The target was a helix-turn-helix protein from Pseudonocardiaceae, or possibly one domain of it.

Target sequence: MSQNLDEFAGNSAADADQARIDAEDCGRLIEVARTEKGWSRTHLAETAGVPETEVIAFEEGRTSPVEPMLSTLLQAMGHI

Starting nanobody, numbered sequentially along the chain: QVQLQESGGGLVQAGGSLTLSCAVSGLTVRYYTMGWFRQAPGKEREFVAAISALRGSTYYTDSVKGRFTISRDNAKNTVFLQMNSLKPEDTAVYYCAAQVVVRSRTIPRQEEYDYWGQGTQVTVSS

Predicted structure:
Amino acid sequence: MSQNLDEFAGNSAADADQARIDAEDCGRLIEVARTEKGWSRTHLAETAGVPETEVIAFEEGRTSPVEPMLSTLLQAMGHI
Amino acid sequence: QVQLQESGGGLVQAGGSLTLSCAVSGLTVRYYTMGWFRQAPGKEREFVAAISALRGSTYYTDSVKGRFTISRDNAKNTVFLQMNSLKPEDTAVYYCAAQVVVRSRTIPRQEEYDYWGQGTQVTVSS
Repeated sequence: MSQNLDEFAGNSAADADQARIDAEDCGRLIEVARTEKGWSRTHLAETAGVPETEVIAFEEGRTSPVEPMLSTLLQAMGHI
Repeated sequence: QVQLQESGGGLVQAGGSLTLSCAVSGLTVRYYTMGWFRQAPGKEREFVAAISALRGSTYYTDSVKGRFTISRDNAKNTVFLQMNSLKPEDTAVYYCAAQVVVRSRTIPRQEEYDYWGQGTQVTVSS
């Protein structure tokens, strides 16, 4: 299911704002966790088994809904 | 597998204090919003306190502000609820919970928490 189309098709303005805030917060969390480990975005992507462009998009807050990518990236770093 | 295990509940006189602990395995508490909820007999489960991922910002329901303090020890992977000036109205089963999706600027709704402990009973006598 497309992340951007399905997220906004059923949402009110308040729900769309919260989804954007959640995506930004989750992206910031991954950036902090990755940099605390000293990992590059490339290393995280390779370890998680996802394209680097998706790590970049996630860290920039462009991925909504945030699951399952949030858990996938945290698991790659050993936090779940 | 993720496990949350509460401890520290018991019987205490009104005005007394208790510290609840939530030992967590299977996830790193620093990167999750952790919360405490409670359920009194015949009532719905209600939010008590939360501590956000990373920054550790704290949030409280109005009835416990100034009396309860949520905290965490990232090295022990443990969350705490310090309860002071306890009242009979605080009598409940207290639950620890973890939210996978970060919501740093709002109090997450109960259904947004993905992992729950089994609960610990707190009874405050008059």

All structures and binding outcomes below were predicted by computation, and none was measured in an assay.

## Candidate 1: L27K

According to the structural model, L27K greatly decreased binding relative to the starting nanobody, the initial baseline. Leu27, in the binder's CDR1 loop, had packed against target Ile80, and with lysine no reliable pose emerged. A charged side chain probably suited this hydrophobic contact poorly.

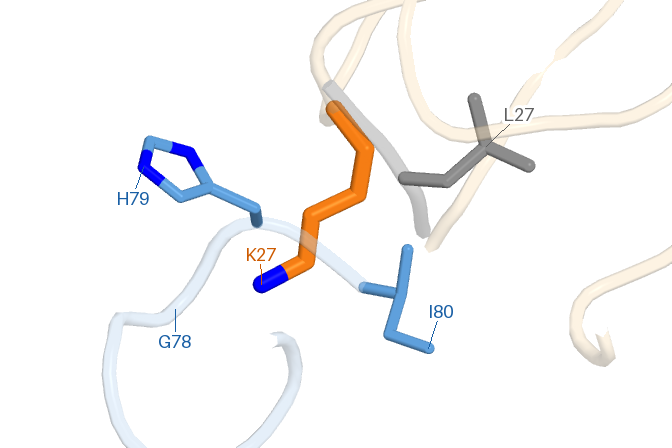
L27K beside target Gly78, His79 and Ile80, with the old side chain in gray, the new one in orange and target residues in blue. Here and below, any dashes link polar atoms that lie close in one sampled model; the text follows the consensus of the predictions, so the two can differ.

## Candidate 2: G26P+L27A

When introduced into the baseline, G26P+L27A was predicted to impair binding severely. In CDR1, Gly26 had grazed target His79 and Ile80, while Leu27 rested against the latter. The variant could not be placed with confidence. Alanine may have been too short to cover Ile80, or proline may have strained the loop.

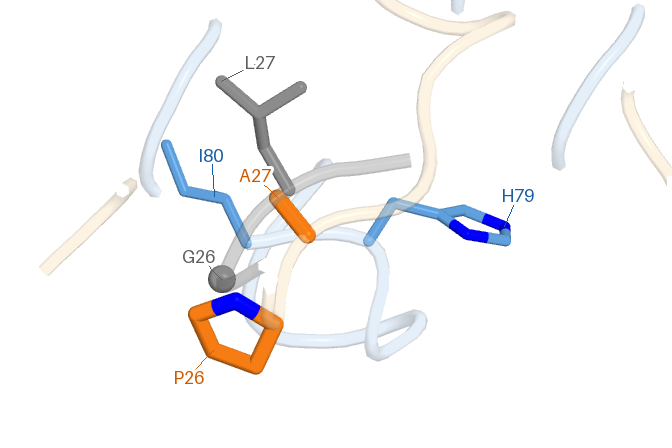
G26P+L27A laid onto the baseline pose, with target His79 and Ile80.

## Candidate 3: R105M

For R105M, the predicted outcome was a large loss of affinity. Arg105 in CDR3 had only brushed target Ile21, and methionine made no stable contact. The binder shifted, gaining a hydrogen bond from its Tyr32 to the target His79 backbone and a salt bridge from its Arg55 to target Asp25. These contacts did not explain the loss.

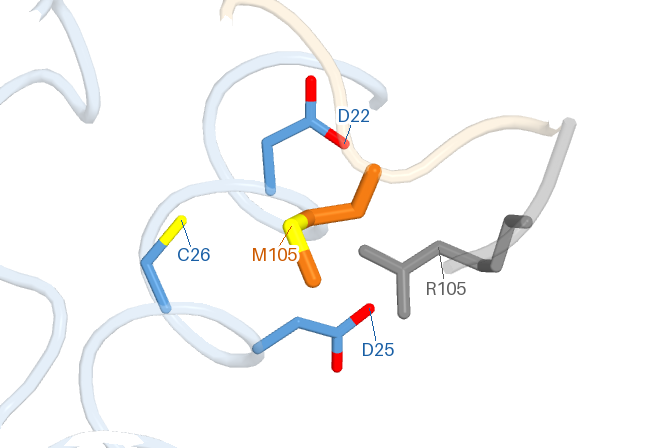
R105M with target Asp22, Asp25 and Cys26, the baseline laid onto the new pose.

## Candidate 4: S104Y

The binder bearing S104Y was predicted to hold the target less well than the baseline. Ser104 in CDR3 had hydrogen-bonded to target Asp25, whereas tyrosine only packed against it. A large aromatic ring may have been a poor fit beside this acidic helix residue.

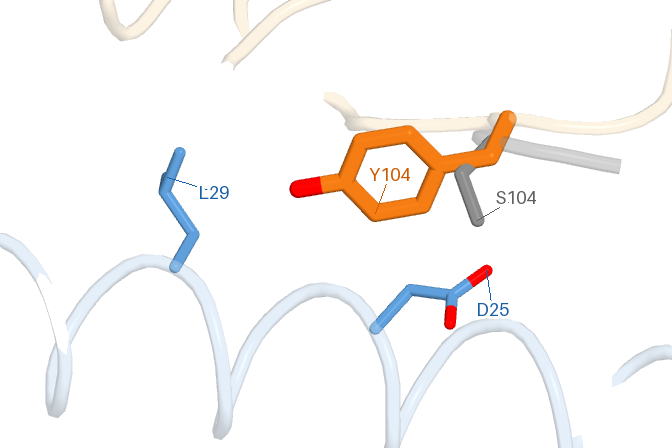
S104Y beside target Asp25 and Leu29.

## Candidate 5: S57N+P108Y

In the model, S57N+P108Y decreased binding. Neither CDR2 position 57 nor CDR3 position 108 had a stable target contact before or after. Elsewhere, binder Arg103 lost its salt bridge to target Asp22 and binder Val2 left target Ile80, while binder Arg105 met target Gln18. The effect was probably indirect and could not be assigned to either edit.

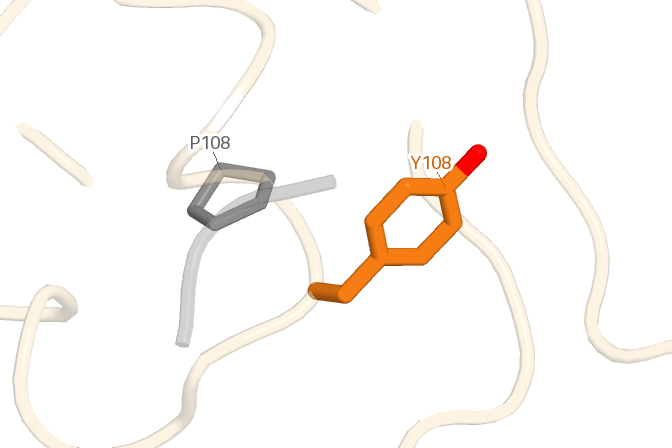
P108Y, the baseline laid onto the new pose, with no target residue near enough to draw.

## Candidate 6: Y31V

Introducing Y31V strongly impaired predicted binding. Tyr31 in CDR1 had packed against target Leu29, Ala33 and His79 and hydrogen-bonded to target Glu36. With valine, the model found no dependable pose. Valine has neither the ring's reach nor its hydroxyl, so it presumably could not fill either role.

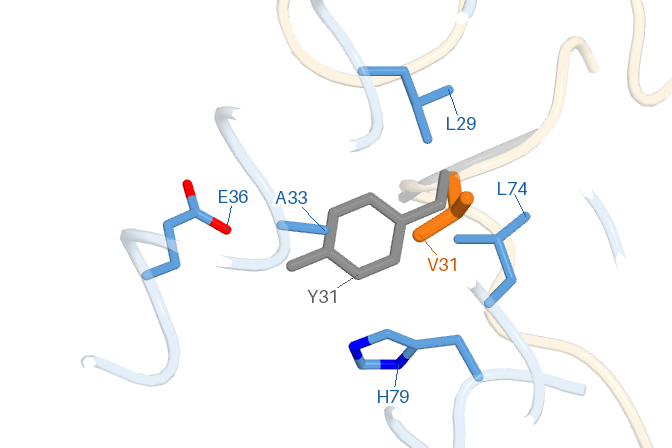
Y31V laid onto the baseline pose, with target Leu29, Ala33, Glu36, Leu74 and His79.

## Candidate 7: R30N+R103H

The computed result for R30N+R103H was a large drop in affinity. Arg30 in CDR1 and Arg103 in CDR3 had formed salt bridges with target Glu36 and Asp22, respectively, and the variant's placement was uncertain. Removing two positive charges facing an acidic surface was a likely cause, though the share of each was unresolved.

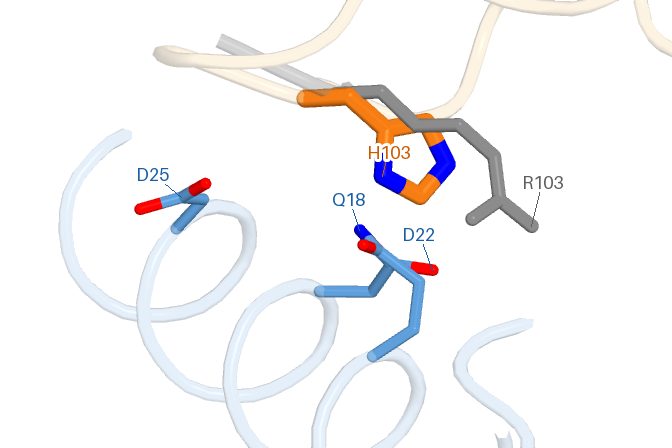
R103H laid onto the baseline pose, with target Gln18, Asp22 and Asp25.

## Candidate 8: L27R+Y115F

With L27R+Y115F, the binder was expected to attach far more weakly than the baseline. Target Ile80 had been covered by binder Leu27 and lightly touched by Tyr115 in CDR3, and no convincing pose remained. As with L27K, a charge beside Ile80 was a plausible cause, although Y115F may have contributed.

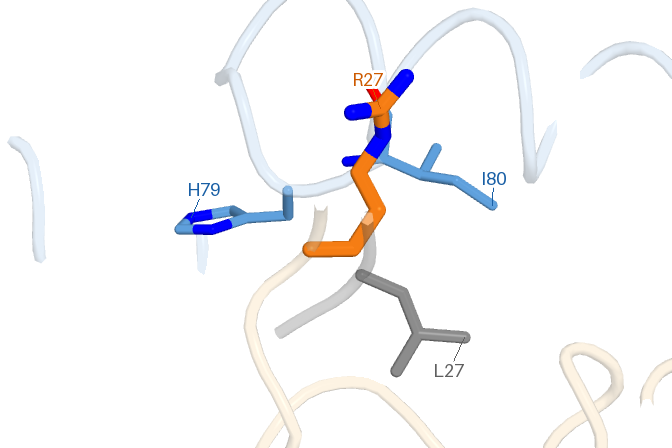
L27R laid onto the baseline pose, with target His79 and Ile80.

## Candidate 9: L54T+S104L

The model indicated that L54T+S104L sharply decreased binding. Leu54 in CDR2 had lain against target Leu29 and Val32, and binder Ser104 had hydrogen-bonded to target Asp25. The variant had no well-defined pose. The smaller, more polar threonine may have covered the hydrophobic patch poorly, but its effect was not separable from that of S104L.

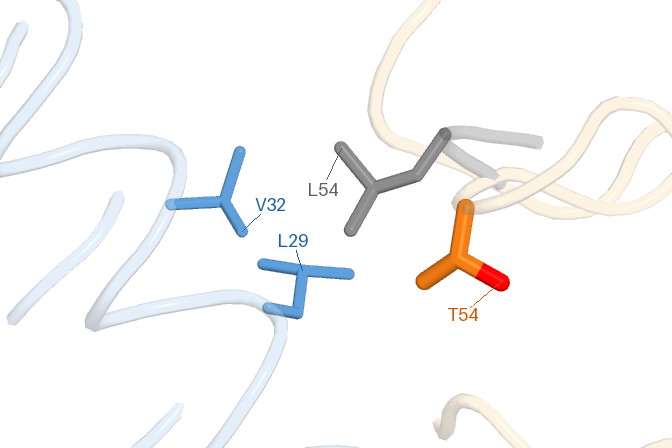
L54T laid onto the baseline pose, with target Leu29 and Val32.

## Candidate 10: R105K

Placed in the baseline, R105K was predicted to impair binding greatly. Where binder Arg105 had skimmed target Ile21, lysine formed a salt bridge with target Asp15. The pose moved, and the bridge between binder Arg103 and target Asp22 disappeared. Together with R105M, this suggested that neither length nor charge alone could replace arginine.

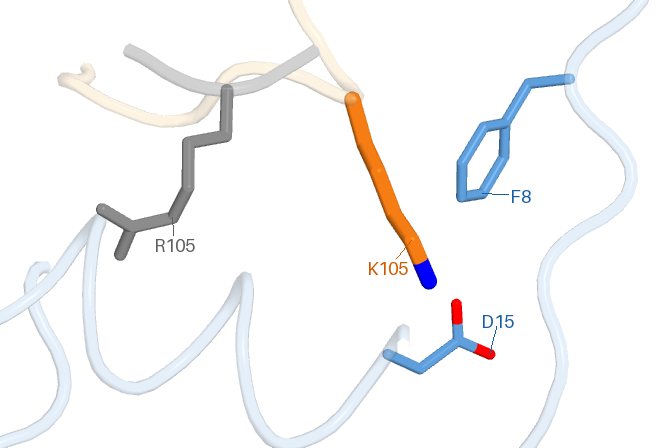
R105K with target Phe8 and Asp15, the baseline laid onto the new pose.

## Candidate 11: V29I+S104I

For V29I+S104I, the prediction was a gain of affinity, and this candidate became the baseline. CDR1 position 29 had no persistent target contact with either side chain. Binder Ile104 only grazed target Asp25, giving up serine's hydrogen bond, and binder Val102 lost its packing against target Cys26. That hydrogen bond was evidently dispensable here, but the contacts neither explained the gain nor showed which edit produced it.

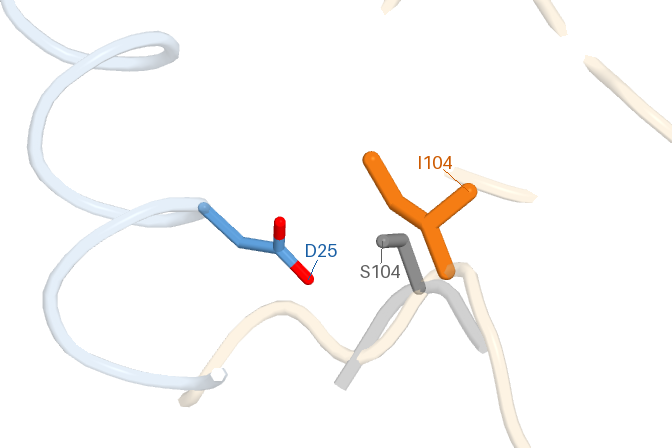
S104I beside target Asp25.

## Candidate 12: G26V+L54Y

The binder carrying G26V+L54Y was modelled as binding far less well than the new baseline. Binder Val26 packed against target Ile80, which glycine had only brushed, and binder Tyr54 added target Arg28 to leucine's contacts with Leu29 and Val32. The pose shifted, giving binder Tyr31, Tyr32 and Arg55 new contacts, but binder Val101 left target Val66 and binder Arg103 lost its bridge to target Asp22. Added bulk at either site may have pulled CDR3 out of position.

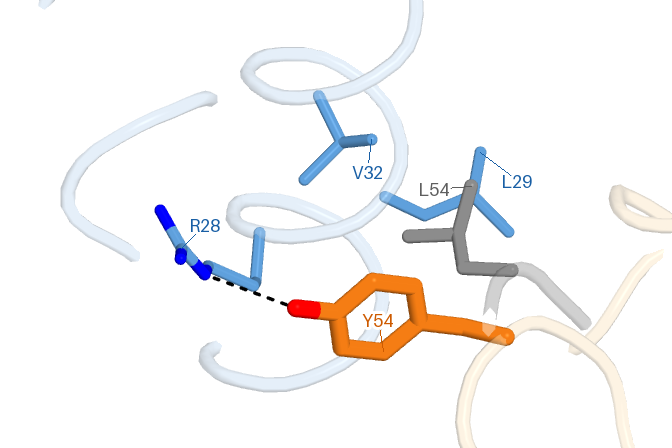
L54Y beside target Arg28, Leu29 and Val32.

## Candidate 13: Y32F+S57D

According to the model, Y32F+S57D increased binding, and both edits were carried forward. Phe32 in CDR1 kept tyrosine's packing against target Leu74 and Ile80 and added His79. Binder position 57 still had no stable contact, while binder Ile104 gained a backbone hydrogen bond to target Asp25. A ring without a hydroxyl may have suited this largely nonpolar patch better, although neither edit was tested alone.

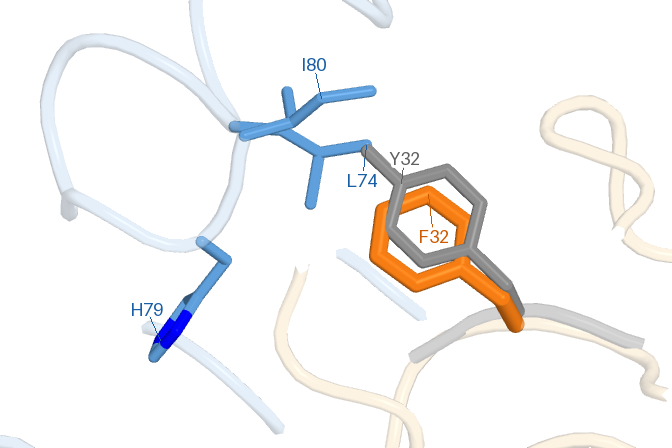
Y32F beside target Leu74, His79 and Ile80.

## Candidate 14: V101G+E112A

When added to this binder, V101G+E112A had little effect on predicted binding, and the baseline was retained. Val101 in CDR3 had packed against target Asp22 and Val66, whereas glycine only skimmed target Cys26, Leu29 and Leu70. Binder position 112 made no lasting contact in either form. In the shifted pose, new packing by binder Tyr31 and Arg105 may have offset losses at binder Phe32 and Val102.

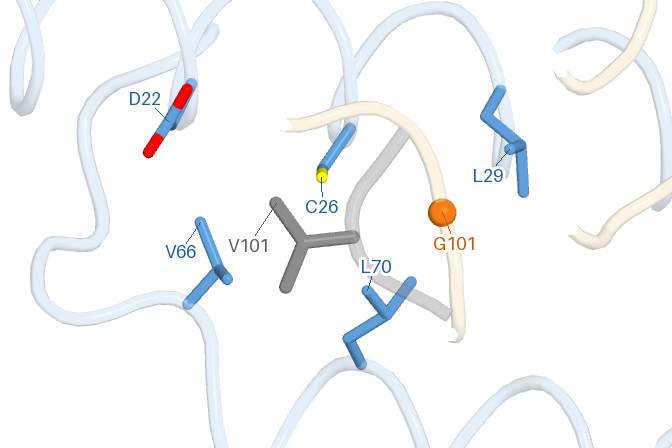
V101G with target Asp22, Cys26, Leu29, Val66 and Leu70.

## Candidate 15: R30S

The predicted outcome of R30S was a loss of affinity. Binder Arg30 had formed a salt bridge with target Glu36, and serine found no stable partner. Binder Phe32 also lost contact with target His79. This single edit supported the inference that position 30 needed a long, positive side chain to reach the glutamate.

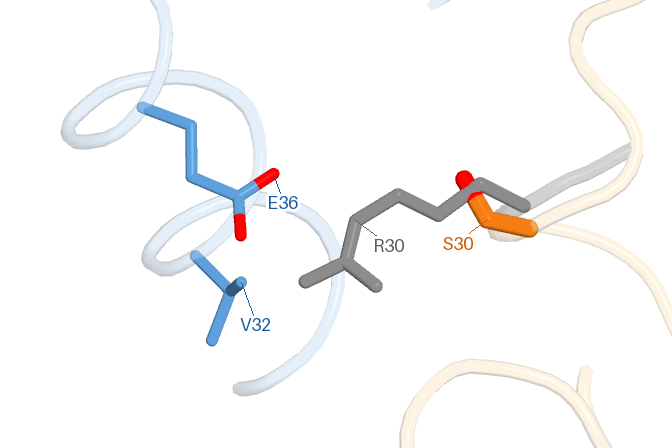
R30S beside target Val32 and Glu36.

## Candidate 16: P108D

The binder bearing P108D was predicted to hold the target better than the baseline, which it replaced. Neither proline nor aspartate at this CDR3 position contacted the target consistently. Binder Tyr31 and Val102 lost packing against target Leu29, as did binder Arg103 against target Gln18. The contacts therefore did not account for the gain, and an effect on loop conformation was only a possibility.

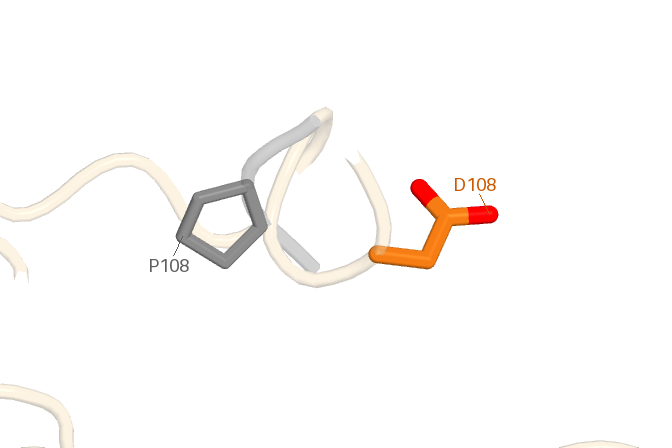
P108D, the baseline laid onto the new pose, with no target residue close enough to show.

## Candidate 17: V101G+E112A

In the model, V101G+E112A decreased binding on the baseline that now included P108D, and the pair was not kept. Binder Val101 had packed against target Val66 and Glu67, while glycine again only grazed target Cys26, Leu29 and Leu70. Binder position 112 still lacked a stable contact.

Binder Tyr31 and Val100 gained packing, but binder Leu27 left target Ile80, and binder Phe32 left target Leu74 and His79. These CDR1 losses may have outweighed the gains. The contrast with candidate 14 suggested that the cost of the pair depended on the rest of the loop.

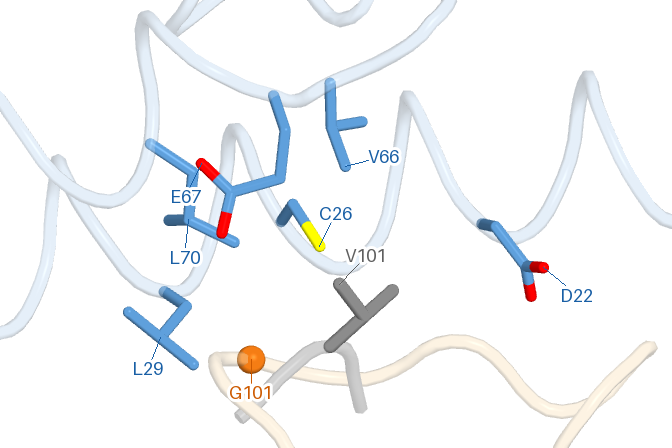
V101G with target Asp22, Cys26, Leu29, Val66, Glu67 and Leu70.

## Final design and target preferences

Candidate 16 was the best design overall, carrying V29I+Y32F+S57D+S104I+P108D. Its interface was modelled with confidence, and its predicted binding was far better than that of the starting nanobody.

Final sequence: QVQLQESGGGLVQAGGSLTLSCAVSGLTIRYFTMGWFRQAPGKEREFVAAISALRGDTYYTDSVKGRFTISRDNAKNTVFLQMNSLKPEDTAVYYCAAQVVVRIRTIDRQEEYDYWGQGTQVTVSS

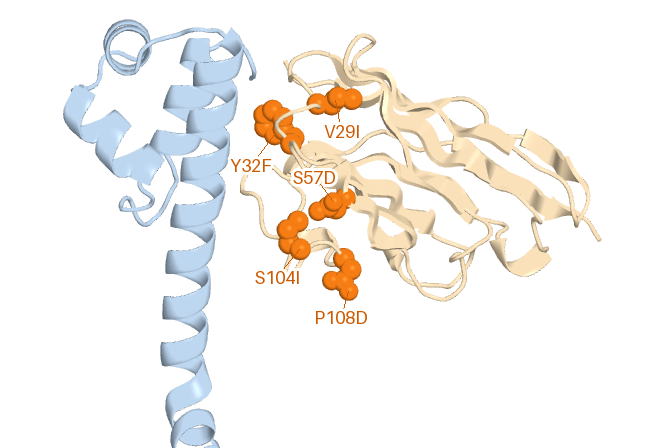
The final complex, with the target in pale blue, the binder in pale orange and side chains that differ from the start as orange spheres.

The predictions favored a CDR1 that covered the target's C-terminal end with nonpolar side chains: Leu27 against target Ile80, and Phe32 against target Leu74, His79 and Ile80. Binder Thr28, never varied, hydrogen-bonded to target His79. Binder Tyr31 supplied a ring for target Ala33 and His79 and a hydrogen bond to target Glu36. Arginines at binder positions 30 and 103 paired with target Glu36 and Asp22, and arginine was also preferred at 105, beside target Ile21. Aliphatic side chains added further packing, with binder Leu54 on target Leu29 and Val32, and binder Val101 on target Val66 and Glu67.

Outside the stable contacts, the predictions favored binder Asp108, while Ile29, Ile104 and Asp57, like Phe32, were supported only as members of paired edits. They disfavored a positive charge at binder position 27, short side chains at 30 or 31, tyrosine at 104, and methionine or lysine at 105. Added contacts did not by themselves signal better predicted binding, particularly when they came with loss of the salt bridge between binder Arg103 and target Asp22.